# A minibinder against a replicative helicase loader/inhibitor

The target, a replicative helicase loader/inhibitor from Oscillospiraceae, possibly one domain of it: MTRQEVKRFMAVIRAAYPSFYKDADPGTLRAATELWAKSLAPLSYADAGRALEVLLRQNPYPPTVADVWKAAQQVRSTLRLRRAPVFRLPEKGDEHGTEERH

The starting binder, a 78-residue miniprotein: SMEELERLLRAVERARTPRQMGRALYDLGMFLKRIRSRIDLRVLNPAFDRVDSAANRLAEKYPEVSDHLDEFYYILIS

The two are predicted to dock like this:
Amino acid sequence: MTRQEVKRFMAVIRAAYPSFYKDADPGTLRAATELWAKSLAPLSYADAGRALEVLLRQNPYPPTVADVWKAAQQVRSTLRLRRAPVFRLPEKGDEHGTEERH
Amino acid sequence: SMEELERLLRAVERARTPRQMGRALYDLGMFLKRIRSRIDLRVLNPAFDRVDSAANRLAEKYPEVSDHLDEFYYILIS
Repeated sequence: MTRQEVKRFMAVIRAAYPSFYKDADPGTLRAATELWAKSLAPLSYADAGRALEVLLRQNPYPPTVADVWKAAQQVRSTLRLRRAPVFRLPEKGDEHGTEERH
Repeated sequence: SMEELERLLRAVERARTPRQMGRALYDLGMFLKRIRSRIDLRVLNPAFDRVDSAANRLAEKYPEVSDHLDEFYYILIS
């Protein structure tokens, strides 16, 4: 995800767990945003969104970065088991599936 | 109110200058921050899609609009 996509993602989490957040000072908030952006950089916004849908149904507390990665990997594995292989990039070998840009 | 949300979204979509976009995004950001504990995510996500579309389109001409969009989301995580 881009830095901007991570901020949007964090804004959705903030809205979904309103009782767990208090006002943070700007420096702490920027540090948290930078950590999330760095940690989640390899994850697409679409995959993060699918992971978040799972977490919102199951997680009673705001997810950590590790929770997001774990859910994203579980969602990716489920998609592979249920449909034809997704598109493969030349060096990664993925096949294109029906879960594209809609 | 949903009417107020639509009005604020329309202001973002009508912005033609960085100043207009900055004002519209700030007003919308403060409104969404105020109601975020009560808003349905099925309403929030389409609103963010409209914001991203409008702001990124204007940012093609005025790159500083990307900073206004970053500040908008920053308001909503604060």

The site is mostly helical, centred on the target's stretch from Arg3 to Ala15. It mixes positively charged Lys7, Arg8 and Arg14 with nonpolar Met10, Ala11, Val12 and Ala15. All structures and outcomes here are computed, with each effect judged from a predicted interface and none measured.

Each candidate makes substitutions in the running best, initially the starting binder, and is compared with it.

## Helix 4 and the target's charged face

Problem: On the binder's helix 4, Asp70 grazes the target's Gln4 and Lys7, while Tyr73 rests against Lys7 and Arg8. What happens to predicted binding with D70E/Y73I?

Solution: It gets much weaker, and no reliable bound arrangement emerges. Isoleucine may be a poor replacement for a ring lying along two long side chains, but the substitutions cannot be judged separately.

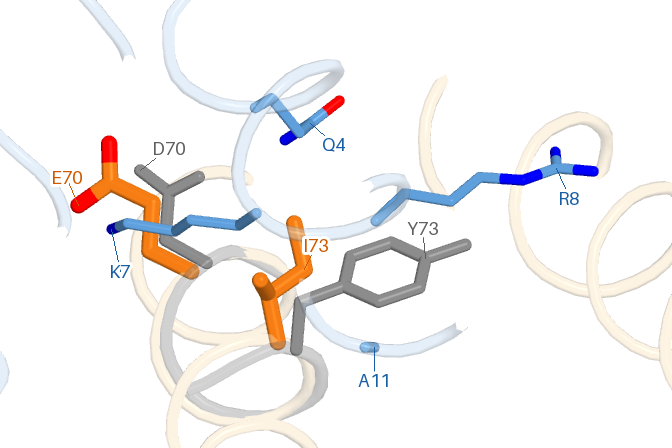
D70E/Y73I overlaid on the earlier pose near target Gln4, Lys7 and Arg8, with old side chains gray, new ones orange and target residues blue. The close-ups each come from a single predicted structure, whose polar contacts are dashed; a bond that most other predictions lack is treated as absent in the text.

Problem: The binder's Ile77 nestles against the target's Met10, Ala11 and Leu29. Is I77Y a predicted improvement or a regression?

Solution: A large regression, with no trustworthy placement on the target. Tyrosine is probably too bulky and polar for this nonpolar patch.

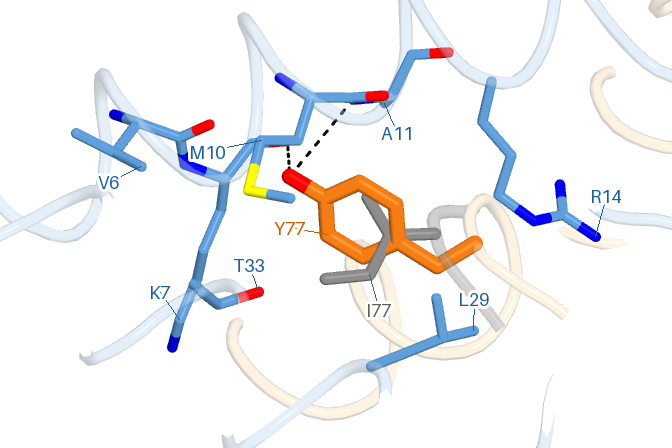
I77Y with target Met10, Ala11, Arg14 and Leu29.

Problem: The binder's Leu69 leans on the target's Gln4, and Ile77 on that same patch. Does L69S/I77A damage predicted binding?

Solution: It does, severely, and the docking becomes uncertain. Both substitutions remove hydrocarbon surface, so lost packing is a likely cause, though their shares are unknown.

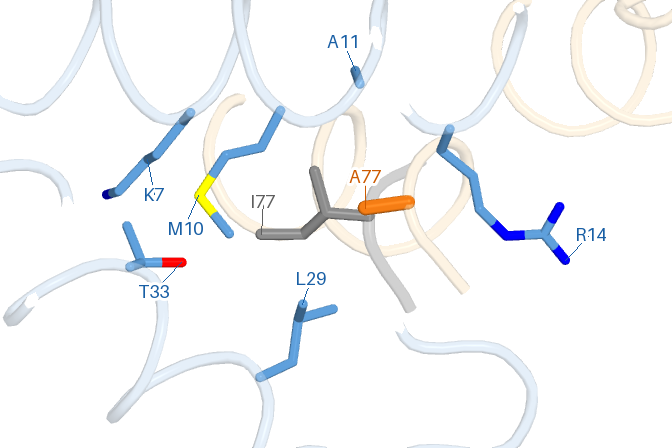
I77A with target Met10, Ala11 and Leu29.

Problem: The ring of the binder's Tyr73 lies against the target's Lys7 and Arg8. In what direction, if any, would Y73L move predicted binding?

Solution: Steeply downward, leaving no convincing complex. Hydrophobicity alone seems insufficient here, since leucine has neither an aromatic face nor a polar group to offer these positive side chains.

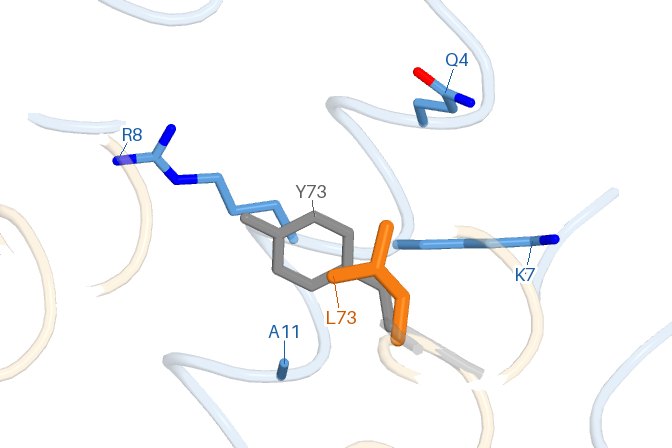
Y73L with target Gln4, Lys7, Arg8 and Ala11.

Problem: The binder's Asp49, on helix 3, forms a salt bridge with the target's Arg8, and Asp70 skims Gln4 and Lys7. What happens to modelled binding with D49Y/D70Y?

Solution: It weakens greatly, and the binder has no dependable position. Losing two negative charges beside a positive surface is a plausible cause, as is the added bulk.

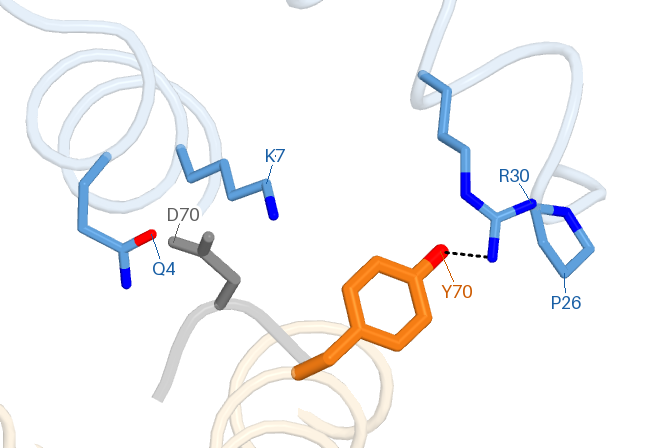
D70Y with target Gln4, Lys7, Pro26 and Arg30.

Problem: The binder's Tyr73 covers the target's Lys7 and Arg8, while Ile77 meets Met10, Ala11 and Leu29. Is Y73W/I77V expected to improve on the running best or fall behind?

Solution: It falls far behind, without a credible bound structure. The substitutions are chemically conservative, which suggests that exact shape matters at one or both positions.

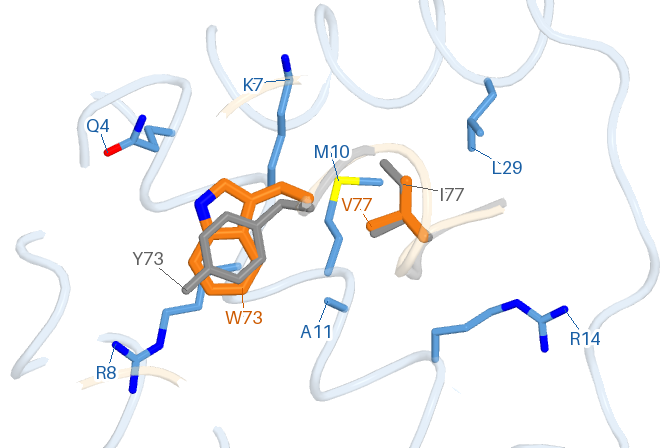
Y73W/I77V overlaid on the earlier pose near target Lys7, Arg8, Met10 and Ala11.

## Helix 4 and the margins of the site

Problem: The binder's Leu76 only brushes the target's Ala11 and Arg14. Does L76D harm predicted binding?

Solution: It does, badly. Asp76 finds no consistent partner, the binder shifts, and its Arg36 and Ser37 lose touch with the target's Arg14 and Pro18, respectively. The leucine may support the binder's own helical packing, which a charge would disturb.

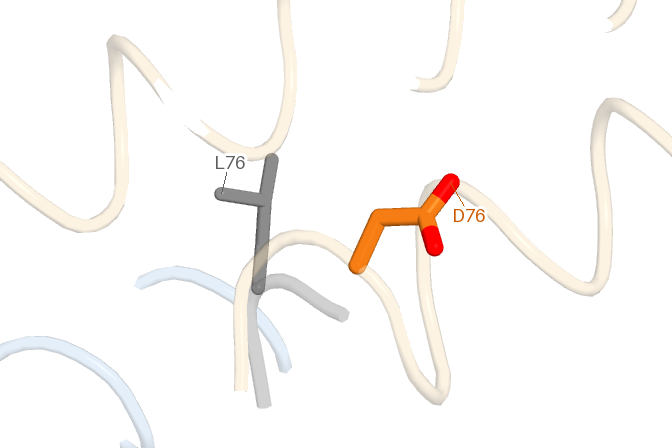
L76D, with the old binder overlaid on the new pose and no target residue near enough to draw.

Problem: The binder's Tyr73 sits alongside the target's Lys7 and Arg8. Which way, if any, would Y73R move computed binding?

Solution: Sharply downward, and the model cannot place the binder with confidence. Arginine brings a positive charge to two others, so repulsion probably compounds the loss of the ring.

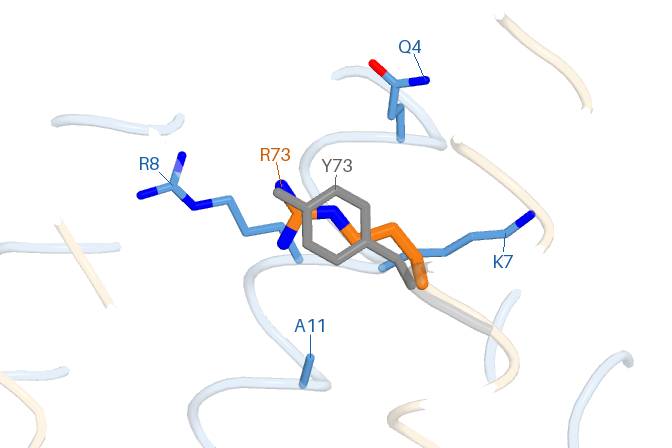
Y73R overlaid on the earlier pose near target Lys7 and Arg8.

Problem: The binder's Arg36, on helix 2, lies against the target's Ala15 and the similarly charged Arg14, while Tyr73 contacts Lys7 and Arg8. What happens to predicted binding with R36G/Y73D?

Solution: It becomes far weaker, with no reliable docking. Glycine removes a side chain and can loosen a helix, and aspartate gives up the ring. This pair alone cannot show which matters more.

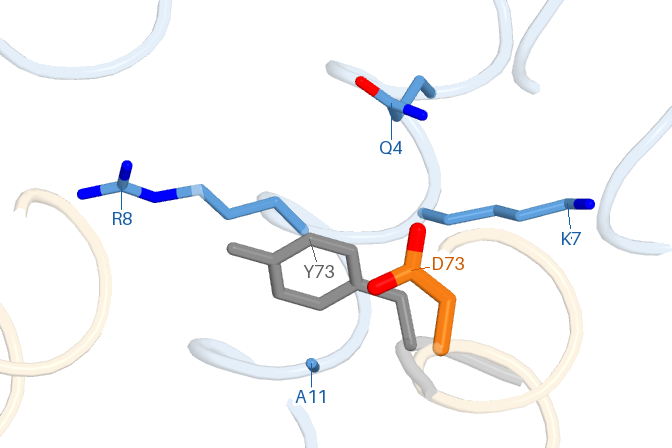
Y73D overlaid on the earlier pose near target Lys7 and Arg8.

Problem: The binder's Ser66, on helix 4, just reaches the target's Gln4. Is S66T a predicted improvement or a regression?

Solution: Neither; it performs about on par, and the running best stays. Threonine touches Gln4 just as lightly, so its extra methyl group apparently has little to engage.

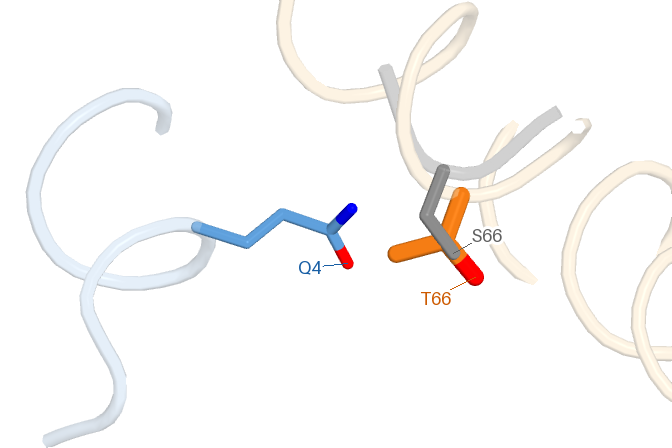
S66T with target Gln4.

Problem: The binder's Leu69 rests on the target's Gln4, and Asp70 lies at the fringe of Gln4 and Lys7. Does L69G/D70R damage modelled binding?

Solution: It does, heavily, and the bound arrangement is uncertain. Glycine strips away a contact, while arginine puts positive charge near the target's Lys7. Either could be responsible.

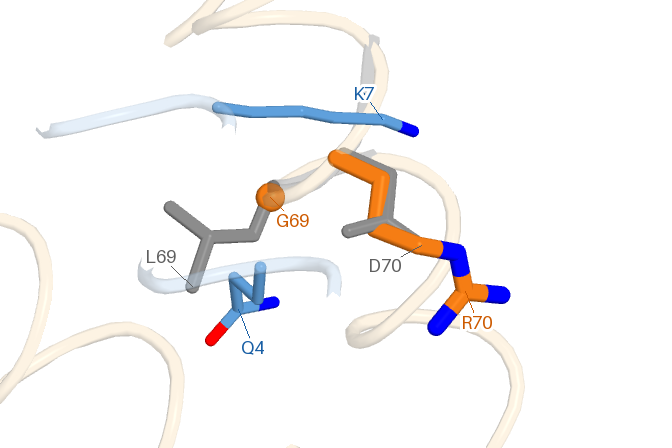
L69G/D70R overlaid on the earlier pose near target Gln4 and Lys7.

## Helix 3 along the target's Arg8 and Val12

Problem: The binder's Leu44 makes glancing contact with the target's Ala15. In what direction, if any, would L44K move predicted binding?

Solution: Far downward, with no convincing complex. So light a contact hardly explains this. Lysine may be costly in nonpolar surroundings, or unwelcome near an already positive target surface.

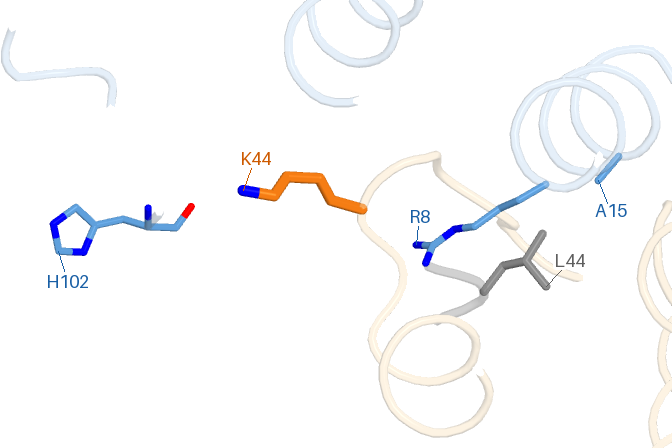
L44K overlaid on the earlier pose near target Arg8, Ala15 and His102.

Problem: The binder's Phe48 presses against the target's Arg8, Ala11 and Val12. What happens to computed binding with F48P?

Solution: It drops greatly, and no dependable pose remains. Proline removes a broad nonpolar surface and cannot donate the backbone hydrogen bond a helix needs, so both packing and fold may suffer.

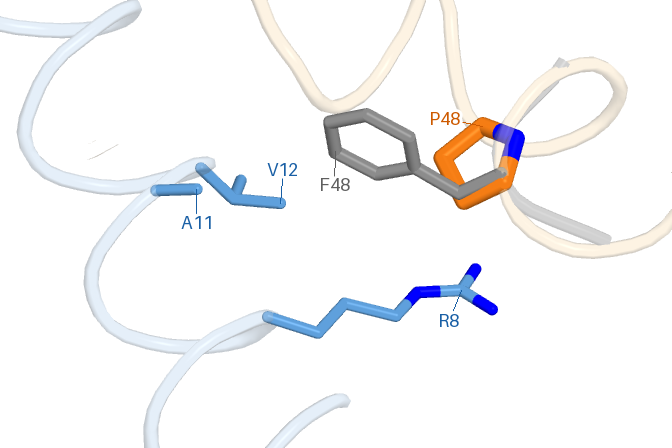
F48P overlaid on the earlier pose near target Arg8, Ala11 and Val12.

Problem: The binder's Asn45 makes a backbone hydrogen bond with the target's Arg8. Is N45D a predicted improvement or a regression?

Solution: A regression. Asp45 gains a salt bridge to the target's Arg8 and a hydrogen bond to its Tyr45, and the binder's Leu41 reaches the target's Ala15, so the contacts do not explain the decline. Perhaps a further acid is redundant where the binder's Asp49 and Asp52 already pair with Arg8.

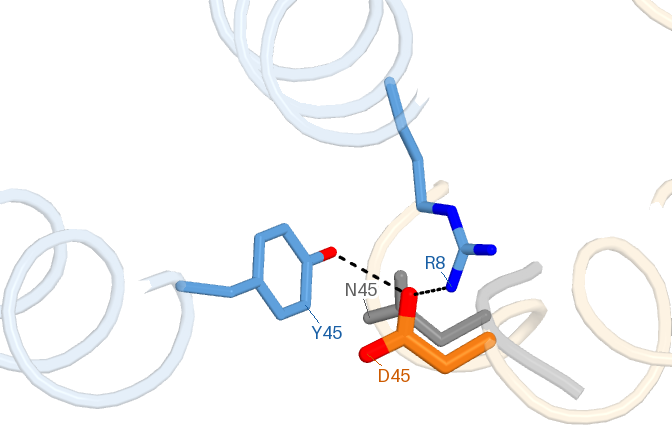
N45D near target Arg8 and Tyr45, with the old binder overlaid on the new pose.

## The neighbouring tyrosines of helix 4

Problem: The binder's Tyr73 spans the target's Lys7 and Arg8. Does Y73D, on its own, damage predicted binding?

Solution: It does, though less than when paired with R36G. Asp73 touches the target's Lys7 and forms salt bridges with both Lys7 and Arg8, but the binder shifts. Its Ile77 gains a backbone hydrogen bond to the target's Arg14, while Asn45 loses its bond to Arg8, Phe48 leaves Ala11 and Ser37 leaves Pro18. Opposite charge seems to compensate only partly for a ring that helps seat the binder.

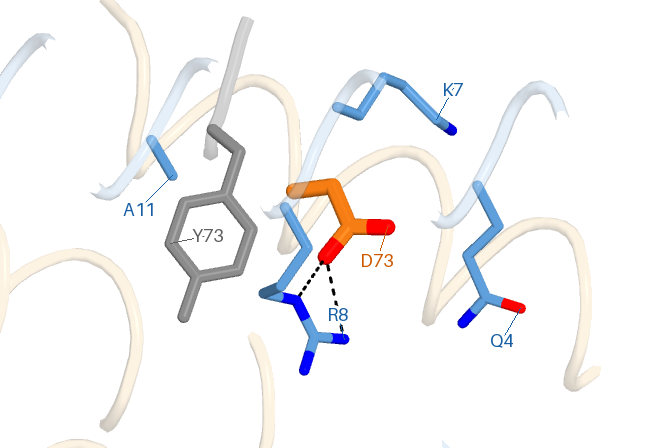
Y73D with target Gln4, Lys7, Arg8 and Ala11.

Problem: The binder's Tyr74 lies against the target's Leu29 and Arg30. Which way, if any, would Y74D move predicted binding?

Solution: Upward, and this candidate becomes the running best. Asp74 trades those contacts for the target's Lys7, resting against it and forming a salt bridge. The likely advantage is that Lys7 gains a charged partner while the binder's Tyr73 stays in place.

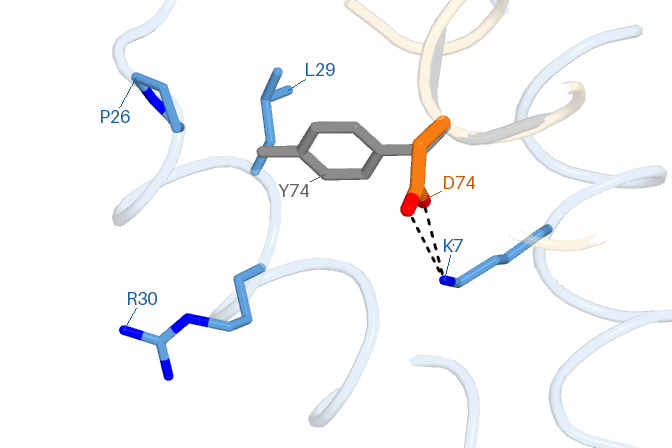
Y74D with target Lys7, Pro26, Leu29 and Arg30.

## The rim around the target's Val12 and Arg14

Problem: In the running best, now carrying Y74D, Arg36 contacts the target's Arg14 and Ala15 despite sharing Arg14's charge. What happens to predicted binding with R36Q?

Solution: It gets weaker, so Arg36 stays. Gln36 keeps both contacts without the repulsion. The binder's Leu76 also settles against the target's Ala11, and Ile77 gains contact and a backbone hydrogen bond with Arg14. None of this accounts for the loss, though arginine's length may be useful here.

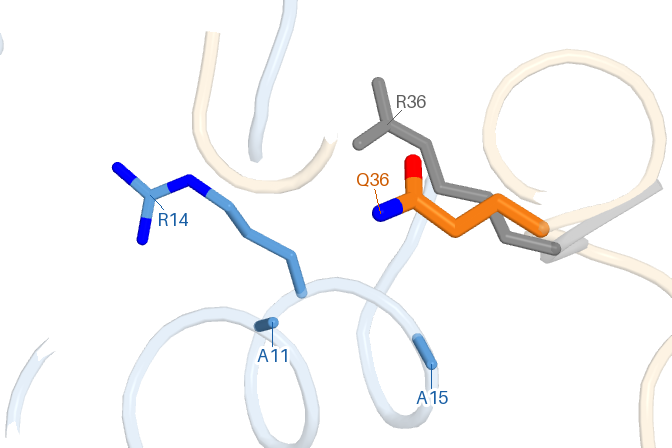
R36Q with target Ala11, Arg14 and Ala15.

Problem: The binder's Leu41, on helix 3, touches the target's Val12, and its terminal Ser78 makes a backbone hydrogen bond with the target's Arg14. Is L41I/S78Q a predicted improvement or a regression?

Solution: An improvement, and both substitutions join Y74D in the running best. Ile41 and Gln78 preserve the old contacts. The binder's Leu44 now meets the target's Val12, and Asn45 adds hydrogen bonds to the target's Arg8 and Tyr45, although Ser37 leaves Pro18. Helix 3 may sit more snugly, but neither substitution can be credited alone.

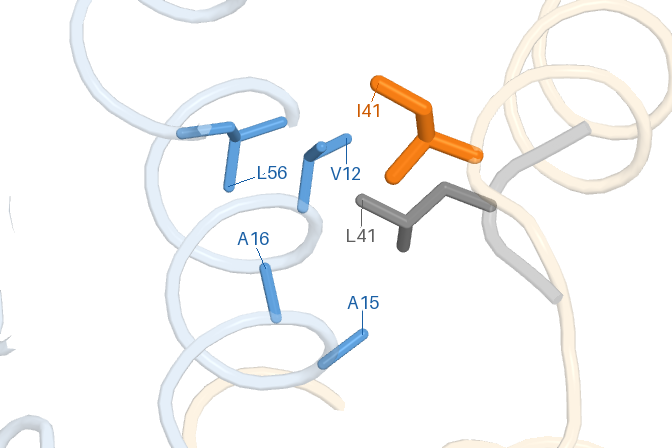
L41I with target Val12, Ala15, Ala16 and Leu56.

## What this target wants from a binder

The best design overall carries L41I/Y74D/S78Q, has a confidently modelled interface, and is predicted to bind far better than the starting binder.

Its sequence: SMEELERLLRAVERARTPRQMGRALYDLGMFLKRIRSRIDIRVLNPAFDRVDSAANRLAEKYPEVSDHLDEFYDILIQ

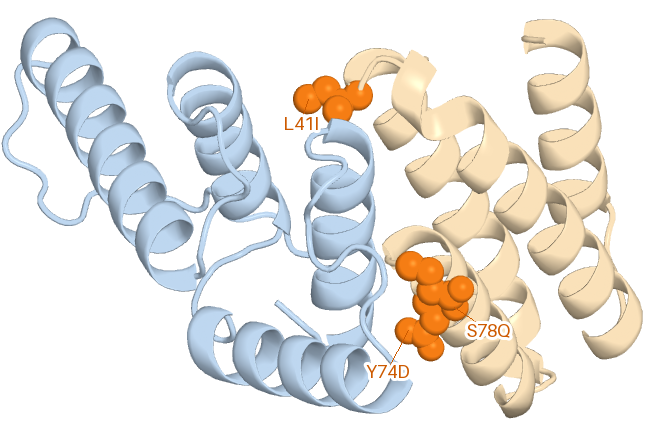
The final complex, with the target pale blue, the binder pale orange and the side chains that differ from the start as orange spheres.

The predictions favor nonpolar side chains over the target's Met10, Ala11 and Val12, supplied by the binder's Ile41, Leu44, Phe48 and Ile77. They also favor well-placed acids, with the binder's Asp49 and Asp52 pairing with the target's Arg8, and Asp74 with Lys7. Binder position 73 does best as tyrosine, lying against both of these positive residues, and position 45 prefers neutral asparagine to aspartate.

At the edges, the favored binder keeps Leu69 against the target's Gln4 and Arg36 against Arg14 and Ala15, with residue 78 making a backbone hydrogen bond to Arg14. Position 66 accepts serine or threonine.

The predictions argue against arginine at binder position 73, tyrosine at 77, proline at 48, and charges in place of Leu44 or Leu76, however light their contacts look. A new salt bridge is no guarantee of better predicted binding: the one that helps here leaves the central packing intact.